# Mutations in a helical minibinder against ADP-ribosylation factor-like protein 15

The binding site on ADP-ribosylation factor-like protein 15 posed a problem of mixed chemistry. Aliphatic helical faces and aromatic rings offered surface to bury, but among them lay hydroxyls, charges and exposed backbone, which are costly to cover without supplying a partner. The binder had to meet both demands with two helices.

Target sequence: MDYLTMSECIQLSFAVCRIGIYTCFRALCCKGPPPPRPEYDLVCIGLSGSGKTSLLSQLCSESLENIVSTTGFSIKAVPFQNAILNVKELGGADNIRKYWSRYYQGSQGVIFVLDSASSEDDLETARNELHSALQHPQLCTLPFLILANHQDKPAARSVQEIKKYFELEPLARGKRWILKPCSLDDMEAVKDSFSLLINLLEERDFEPSRM

Starting binder: GEREREREREIAKAMFSFLVRLELSVHEMMRISERIMRRNGLEEEYRELKRVLKQLLKKIERLKKIFLKEIERLAA

Computed backbone of the complex, before any changes:
Amino acid sequence: MDYLTMSECIQLSFAVCRIGIYTCFRALCCKGPPPPRPEYDLVCIGLSGSGKTSLLSQLCSESLENIVSTTGFSIKAVPFQNAILNVKELGGADNIRKYWSRYYQGSQGVIFVLDSASSEDDLETARNELHSALQHPQLCTLPFLILANHQDKPAARSVQEIKKYFELEPLARGKRWILKPCSLDDMEAVKDSFSLLINLLEERDFEPSRM
Amino acid sequence: GEREREREREIAKAMFSFLVRLELSVHEMMRISERIMRRNGLEEEYRELKRVLKQLLKKIERLKKIFLKEIERLAA
Repeated sequence: MDYLTMSECIQLSFAVCRIGIYTCFRALCCKGPPPPRPEYDLVCIGLSGSGKTSLLSQLCSESLENIVSTTGFSIKAVPFQNAILNVKELGGADNIRKYWSRYYQGSQGVIFVLDSASSEDDLETARNELHSALQHPQLCTLPFLILANHQDKPAARSVQEIKKYFELEPLARGKRWILKPCSLDDMEAVKDSFSLLINLLEERDFEPSRM
Repeated sequence: GEREREREREIAKAMFSFLVRLELSVHEMMRISERIMRRNGLEEEYRELKRVLKQLLKKIERLKKIFLKEIERLAA
């Protein structure tokens, strides 16, 4: 490990701390009053090619957003009438997925996007990633929205096929999860699916952790 | 030796995790500053702060790539 790289990390840490302190002094005693709509911090995971970026970009009603690098992620604020979802979109490449858990802290819900029309190998990989997320200590109690994307493609598997293949009923027993079909051709259905997730997030806010 | 390589790999993993926490903190500072400064009519000051924070995110991303490569190199 290069000592110059360690020195840069130390200098960067001091810069972040200094700016954080400055931000507090610029604002009153730190954070102002809460925003008018509740905000929920979510993580969005799925393999490369699942359509995560396209879905989130359409929901933001914004122009094109920049694609994050191989080690990166992006945060997109997705406004709804009664909530703002701060979505951490994580890169789906093989060399990045093993580090997804570094981004889970503070998340209040999970969005998992899969490609309904993917090869059997990619679908198996997606199954393994979803199982790992459902069992992860930082995520296992959170509501999950699972989007079976690319339903517009002829090779797309139905929601029932995906539910059976992923064995969701036994694995996710007692968990709060939603599995919905998804395509860019029907963004109203996608928005409806997110509204269901918001309902689960609101319920979590008013209830203690459940078994 | 093998022990030394595993220790170095664990340090690299810890540094990567630390950089992720810094990255998330910078995004939170951006969100808080936008809310507070816009509410107080400080749009230009927020724009300047956002530019600085984006430069920090750029440096964090470069360092994340370096430690990710180091973790993979030490896995061999």

All structures and binding outcomes described here were predicted by computation, and none was measured. Each step mutated the best binder so far, called the reference, and its mutations were kept only if the variant surpassed it. Mutated positions always belong to the binder.

## Step 1: E to D at position 61

In the binder's second helix, E61 lay against target loop residues S69 and T71 and hydrogen-bonded to both. With E to D at position 61, predicted affinity rose greatly, and the variant became the reference.

D61 rested on target T70 and bonded to both the side chain and backbone of T71, while binder E23 gained a hydrogen bond to T70. The shorter carboxylate probably let the loop settle against both binder helices.

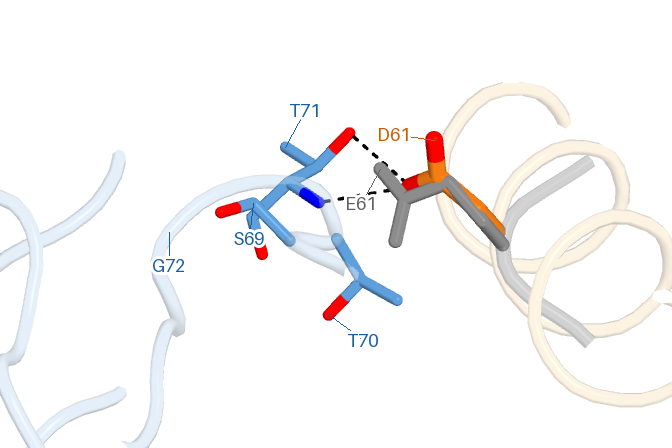
E to D at position 61 beside target S69, T70, T71 and G72, with the old side chain gray, the new one orange and target residues blue. Dashes in these pictures mark polar contacts in a single prediction; the text follows the consensus of the predictions, so the two can differ.

## Step 2: K to D at position 13

K13, in the first helix, had no lasting contact with the target. The variant carrying K to D at position 13 was predicted to bind more weakly than the reference.

D13 formed a salt bridge with target R102, but distant contacts with target A27, C30 and P33 disappeared. The new charge pair may have come at the expense of fit elsewhere.

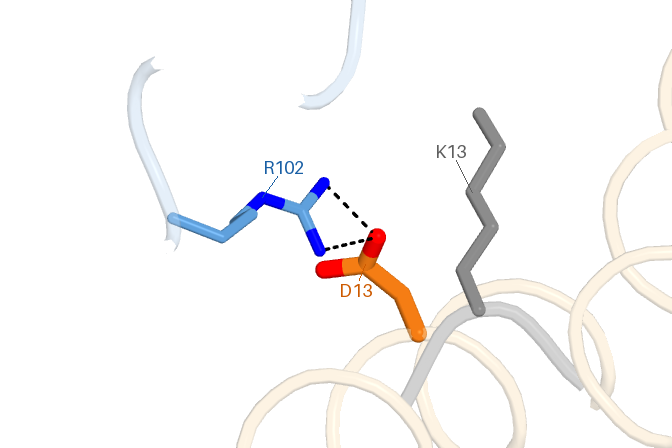
K to D at position 13, with target R102.

## Step 3: R to Y at position 39 and K to E at position 54

R39, in the first helix, lay on target P33 and bonded to its backbone, while K54, in the second, touched target V68. Predicted binding after both mutations was greatly reduced.

Y39 spread across target G32, P33 and P34 without the hydrogen bond, and E54 made no persistent contact. Either loss could have outweighed the added ring packing.

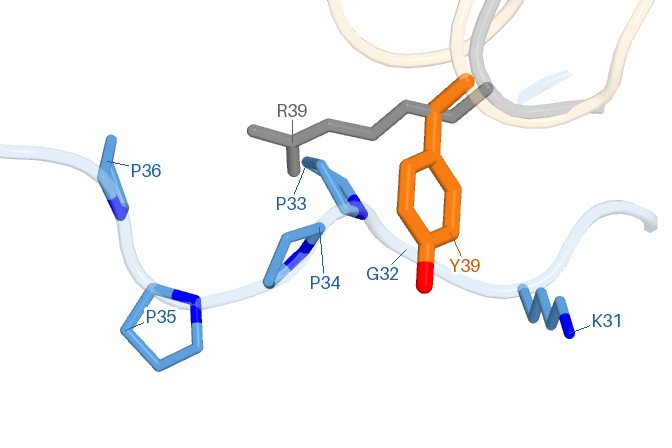
R to Y at position 39, with the target loop from K31 to P36.

## Step 4: R to Q at position 35 and E to L at position 70

R35, in the first helix, rested on target P35, whereas E70, in the second, had no regular partner. Bearing both substitutions, the binder was expected to bind far less strongly.

No reliable bound arrangement emerged, so contacts could not explain the decline or assign it to either mutation.

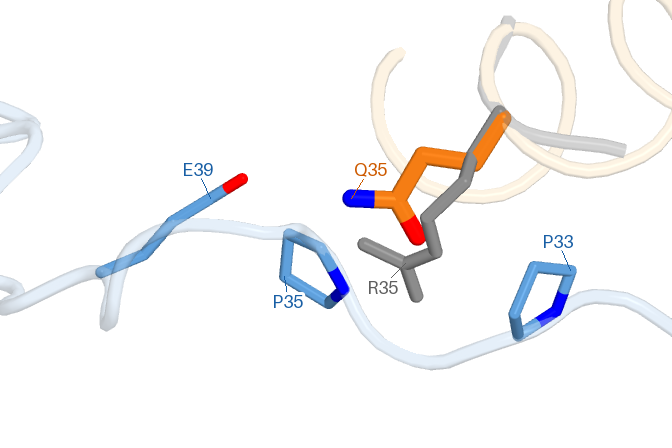
R to Q at position 35, laid onto the earlier pose, with target P33, P35 and E39.

## Step 5: L to Y at position 68 and E to L at position 72

Late in the second helix, L68 leaned on target Y99 and E72 hydrogen-bonded to target N95. The prediction marked this double mutant as a much worse binder.

It docked differently, with Y68 against target I75, K88 and Y103, bonded to K88, and L72 against target Q105. A bulkier ring, the loss of a polar partner, or both may have disfavored the original placement.

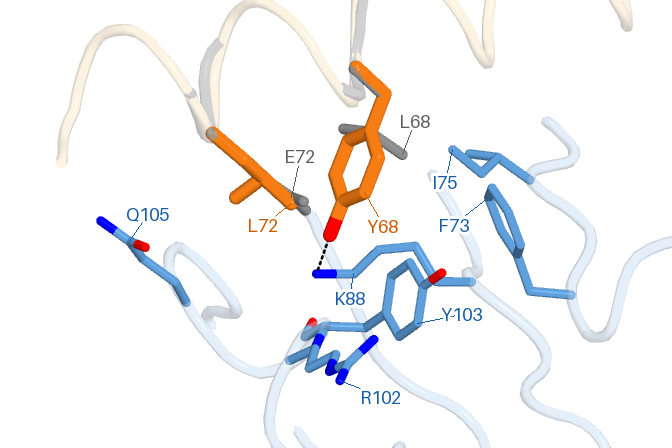
L to Y at position 68 and E to L at position 72, with the old binder laid onto the new pose near target F73, I75, K88, R102, Y103 and Q105.

## Step 6: V to I at position 20 and L to V at position 49

V20, in the first helix, sat against target R102 and Y103, while L49, in the second, only grazed target Y22. With these mutations, computed affinity rose, and both entered the reference.

I20 kept the same partners, and V49 brushed target I19. Binder E45 gained a hydrogen bond to target Y22, and binder L68 shifted from target Y99 to I96. Isoleucine may have filled its niche better, or valine may have made room near Y22, but their contributions were not separated.

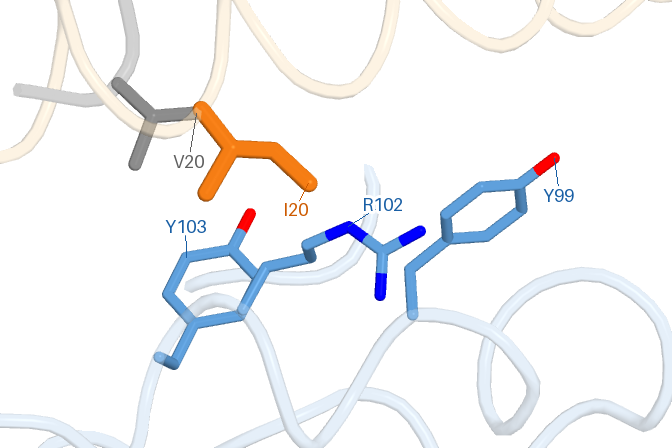
V to I at position 20, with target Y99, R102 and Y103.

## Step 7: K to D at position 13 and L to N at position 56

K13 now skimmed target Y99, and L56, in the second helix, lay on target L12. This variant's modelled binding was weaker than that of the reference.

D13 again paired with target R102, N56 lay against target L12 and V16, and binder E23 lost its bond to target T70. An amide on an aliphatic surface was plausibly costly, although D13 alone had also lowered predicted binding.

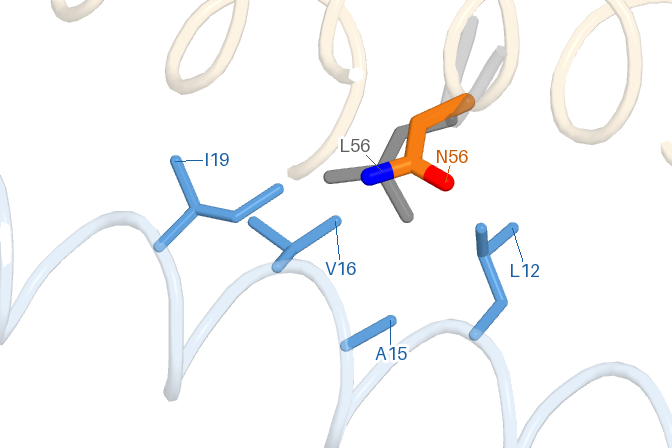
L to N at position 56, with the old binder laid onto the new pose near target L12, A15, V16 and I19.

## Step 8: F to Y at position 16 and D to H at position 61

F16, in the first helix, lay against target Y99, and D61 engaged target T70 and T71. Binding after the two mutations was predicted to be sharply reduced.

Y16 stayed on Y99, but H61 gave up the threonines for target I67, and binder E23 lost its bond to T70. Disruption of this polar network seemed the likelier cause, though it was not isolated.

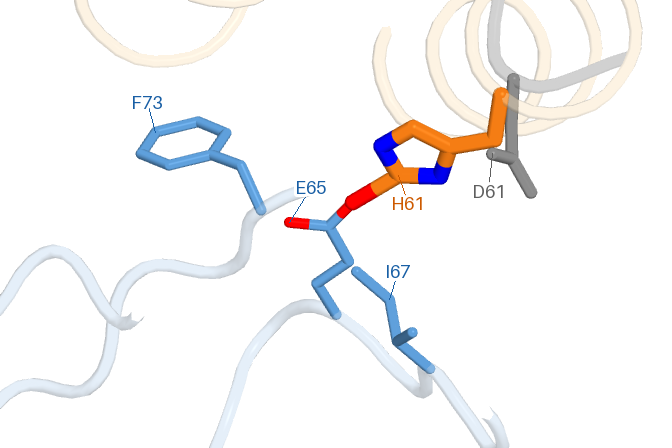
D to H at position 61, with the old binder laid onto the new pose near target E65, I67 and F73.

## Step 9: I to L at position 32

I32, in the first helix, contacted target T23. Bearing I to L at position 32, the binder was predicted to bind about as strongly as before, and the reference stood.

L32 covered the same threonine, suggesting that this contact was indifferent to where the side chain branched.

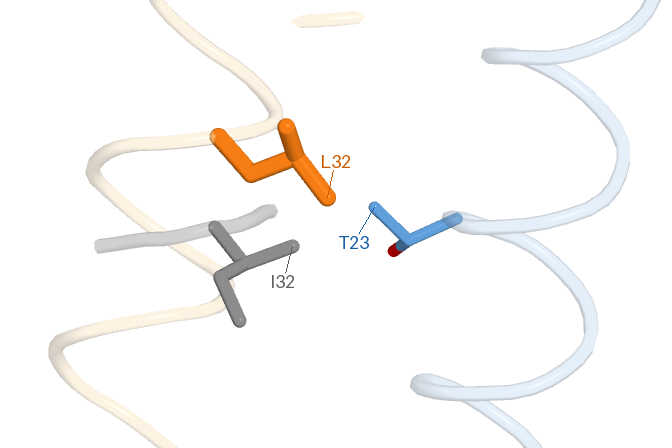
I to L at position 32, with target T23.

## Step 10: E to S at position 23

Midway along the first helix, E23 hydrogen-bonded to target T70 and Y103 and lay against target F73. E to S at position 23 gave what was computed to be a far worse binder.

S23 still touched F73 but made neither bond, and binder K64 also lost its bond to Y103. Serine was probably too short to span the two hydroxyls.

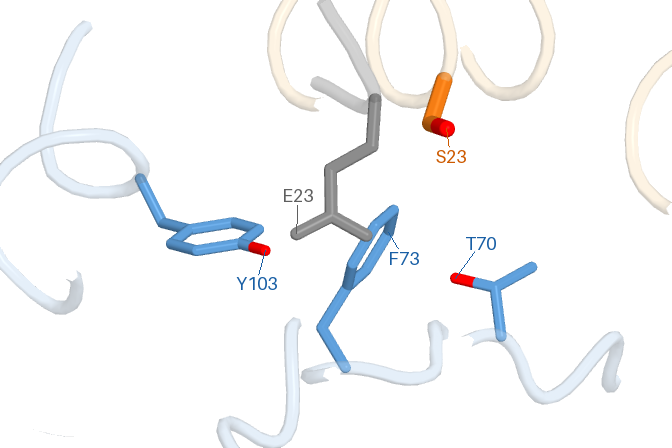
E to S at position 23, with target T70, F73 and Y103.

## Step 11: E to F at position 23 and E to F at position 45

E23 linked target T70 and Y103, while E45, in the second helix, bonded to target Y22. With phenylalanine at both positions, predicted affinity fell steeply.

The complex could not be modelled with confidence. Neither ring could have reproduced its glutamate's hydrogen bonds, but the cause remained an inference.

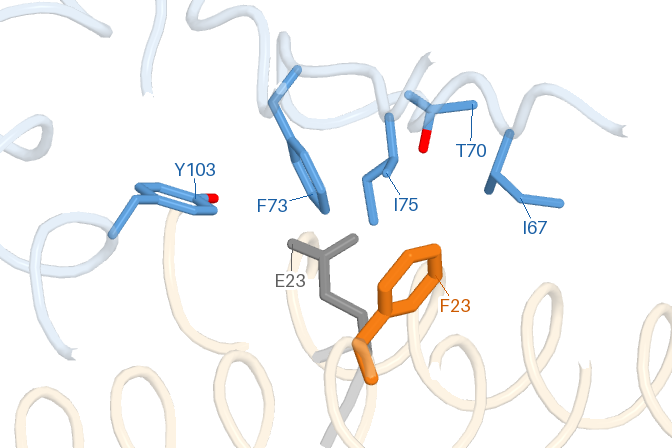
E to F at position 23, with target I67, T70, F73, I75 and Y103.

## Step 12: L to D at position 42 and D to E at position 61

L42, in the binder's connecting loop, was in marginal contact with target R26, and D61 held target T70 and T71. The resulting variant was predicted to bind far more weakly than the reference.

D42 formed a salt bridge with R26. E61 kept the bonds to T71, but neither it nor binder E23 engaged T70 as before. This mirrored step 1 and suggested that glutamate was too long here, although D42 may have contributed.

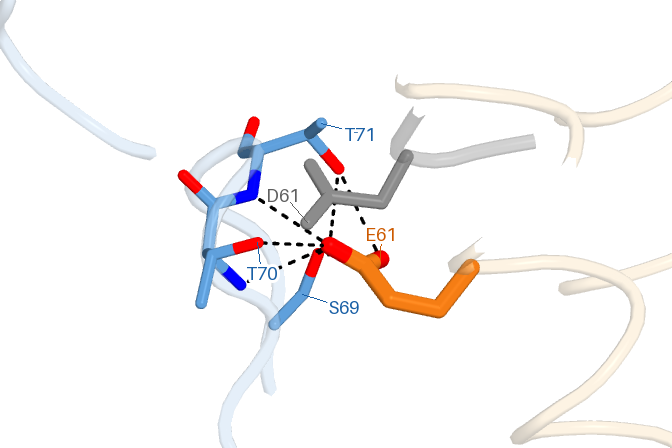
D to E at position 61, with target S69, T70 and T71.

## Step 13: R to K at position 35 and E to L at position 72

R35 now formed a salt bridge with target E39, and E72 lightly touched target N95. Computed binding after these mutations was much reduced.

K35 kept the bridge and L72 still grazed N95, so the contacts explained little. The recurrence of L72 from step 5 cast suspicion on it without establishing its role.

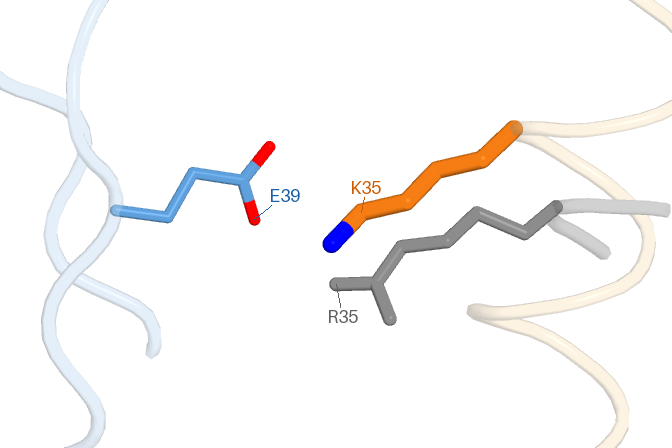
R to K at position 35, with target E39.

## Step 14: K to D at position 13 and F to Y at position 16

K13 made glancing contact with target Y99, and F16 rested on the same ring. Bearing both substitutions, the binder was predicted to bind more strongly, and it became the reference.

D13 paired with target R102 and now also touched and hydrogen-bonded to Y99, against which Y16 remained. Both mutations had previously appeared only in poorer variants. Y16 may have helped to present Y99 to the aspartate, but it was never tried alone.

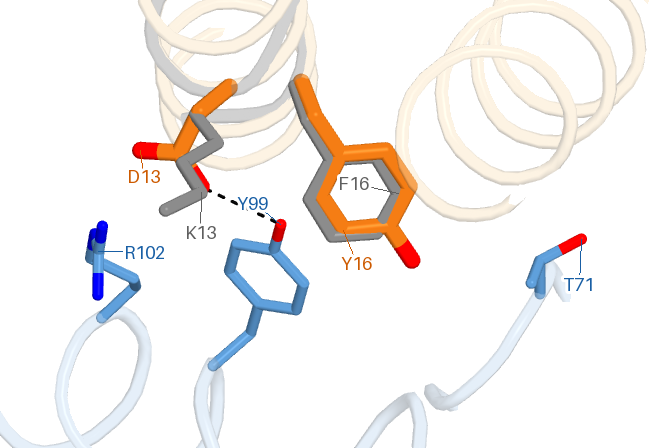
K to D at position 13 and F to Y at position 16, with the old binder laid onto the new pose near target T71, Y99 and R102.

## Step 15: E to V at position 23

E23 bonded to target T70 and Y103 and lay against the rings of target F73 and Y103. With E to V at position 23, the prediction was of a much poorer binder.

V23 touched T70 and F73 but could form no side-chain hydrogen bonds. As with serine, packing alone apparently could not replace the bridging carboxylate.

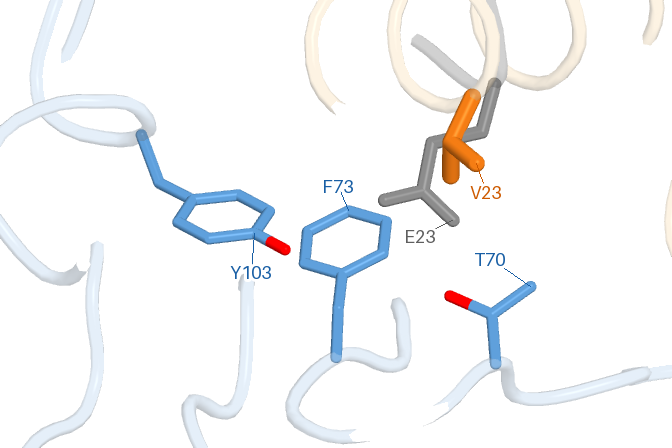
E to V at position 23, with target T70, F73 and Y103.

## Step 16: R to E at position 35 and V to A at position 49

R35 and V49 made only faint contact with target E39 and Y22, respectively. With both mutations, predicted affinity stayed about where it was, and the reference was retained.

E35 settled on target P35, A49 had no stable contact, and binder E45 lost its bond to Y22. Tolerance of a charge reversal suggested that position 35 was peripheral in this background.

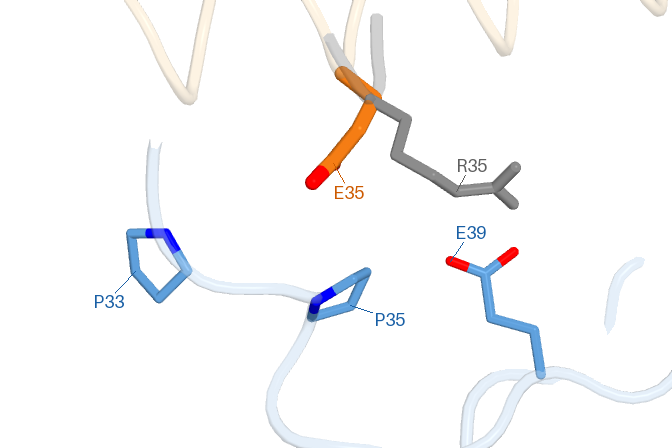
R to E at position 35, with target P33, P35 and E39.

## The resulting design and the demands of the site

The best design was that of step 14, carrying D13, Y16, I20, V49 and D61. It was predicted to bind far better than the starting binder, through a confidently modelled interface.

Final binder: GEREREREREIADAMYSFLIRLELSVHEMMRISERIMRRNGLEEEYREVKRVLKQLLKKIDRLKKIFLKEIERLAA

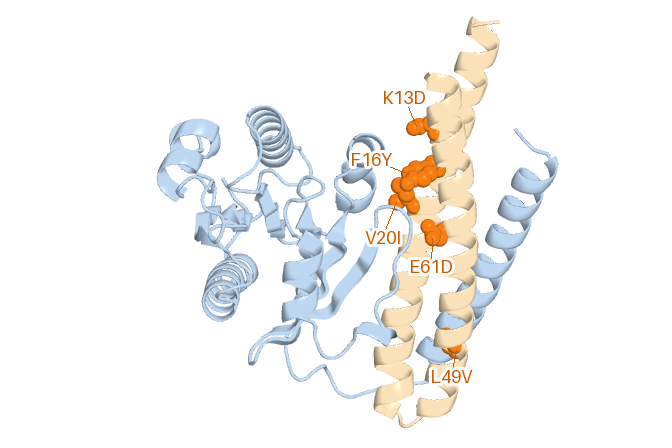
The final complex, with the target pale blue, the binder pale orange and side chains that differ from the start as orange spheres.

The predictions favored two carboxylates of specific reach: aspartate at binder position 61 for target T70 and T71, and glutamate at 23 to link target T70 and Y103. Beside target Y99, R102 and Y103, they favored D13 together with Y16, and I20, which arrived with V49.

Nonpolar binder residues M15, F18, L22, V26, M29, L53, L56, I60, L63 and F67 covered the target's first helix, L24 met target F73 and Y103, and binder R31 and R62 paired with target acids. Most of these were never varied, so their importance was inferred from structure alone.

Binder position 32 tolerated leucine, and 35 and 49 tolerated one joint change. The predictions argued against removing the carboxylate at 23 or enlarging residue 61 and, less certainly because other mutations accompanied them, against a polar residue at 56 or leucine at 72. A new salt bridge was not in itself enough to improve predicted binding.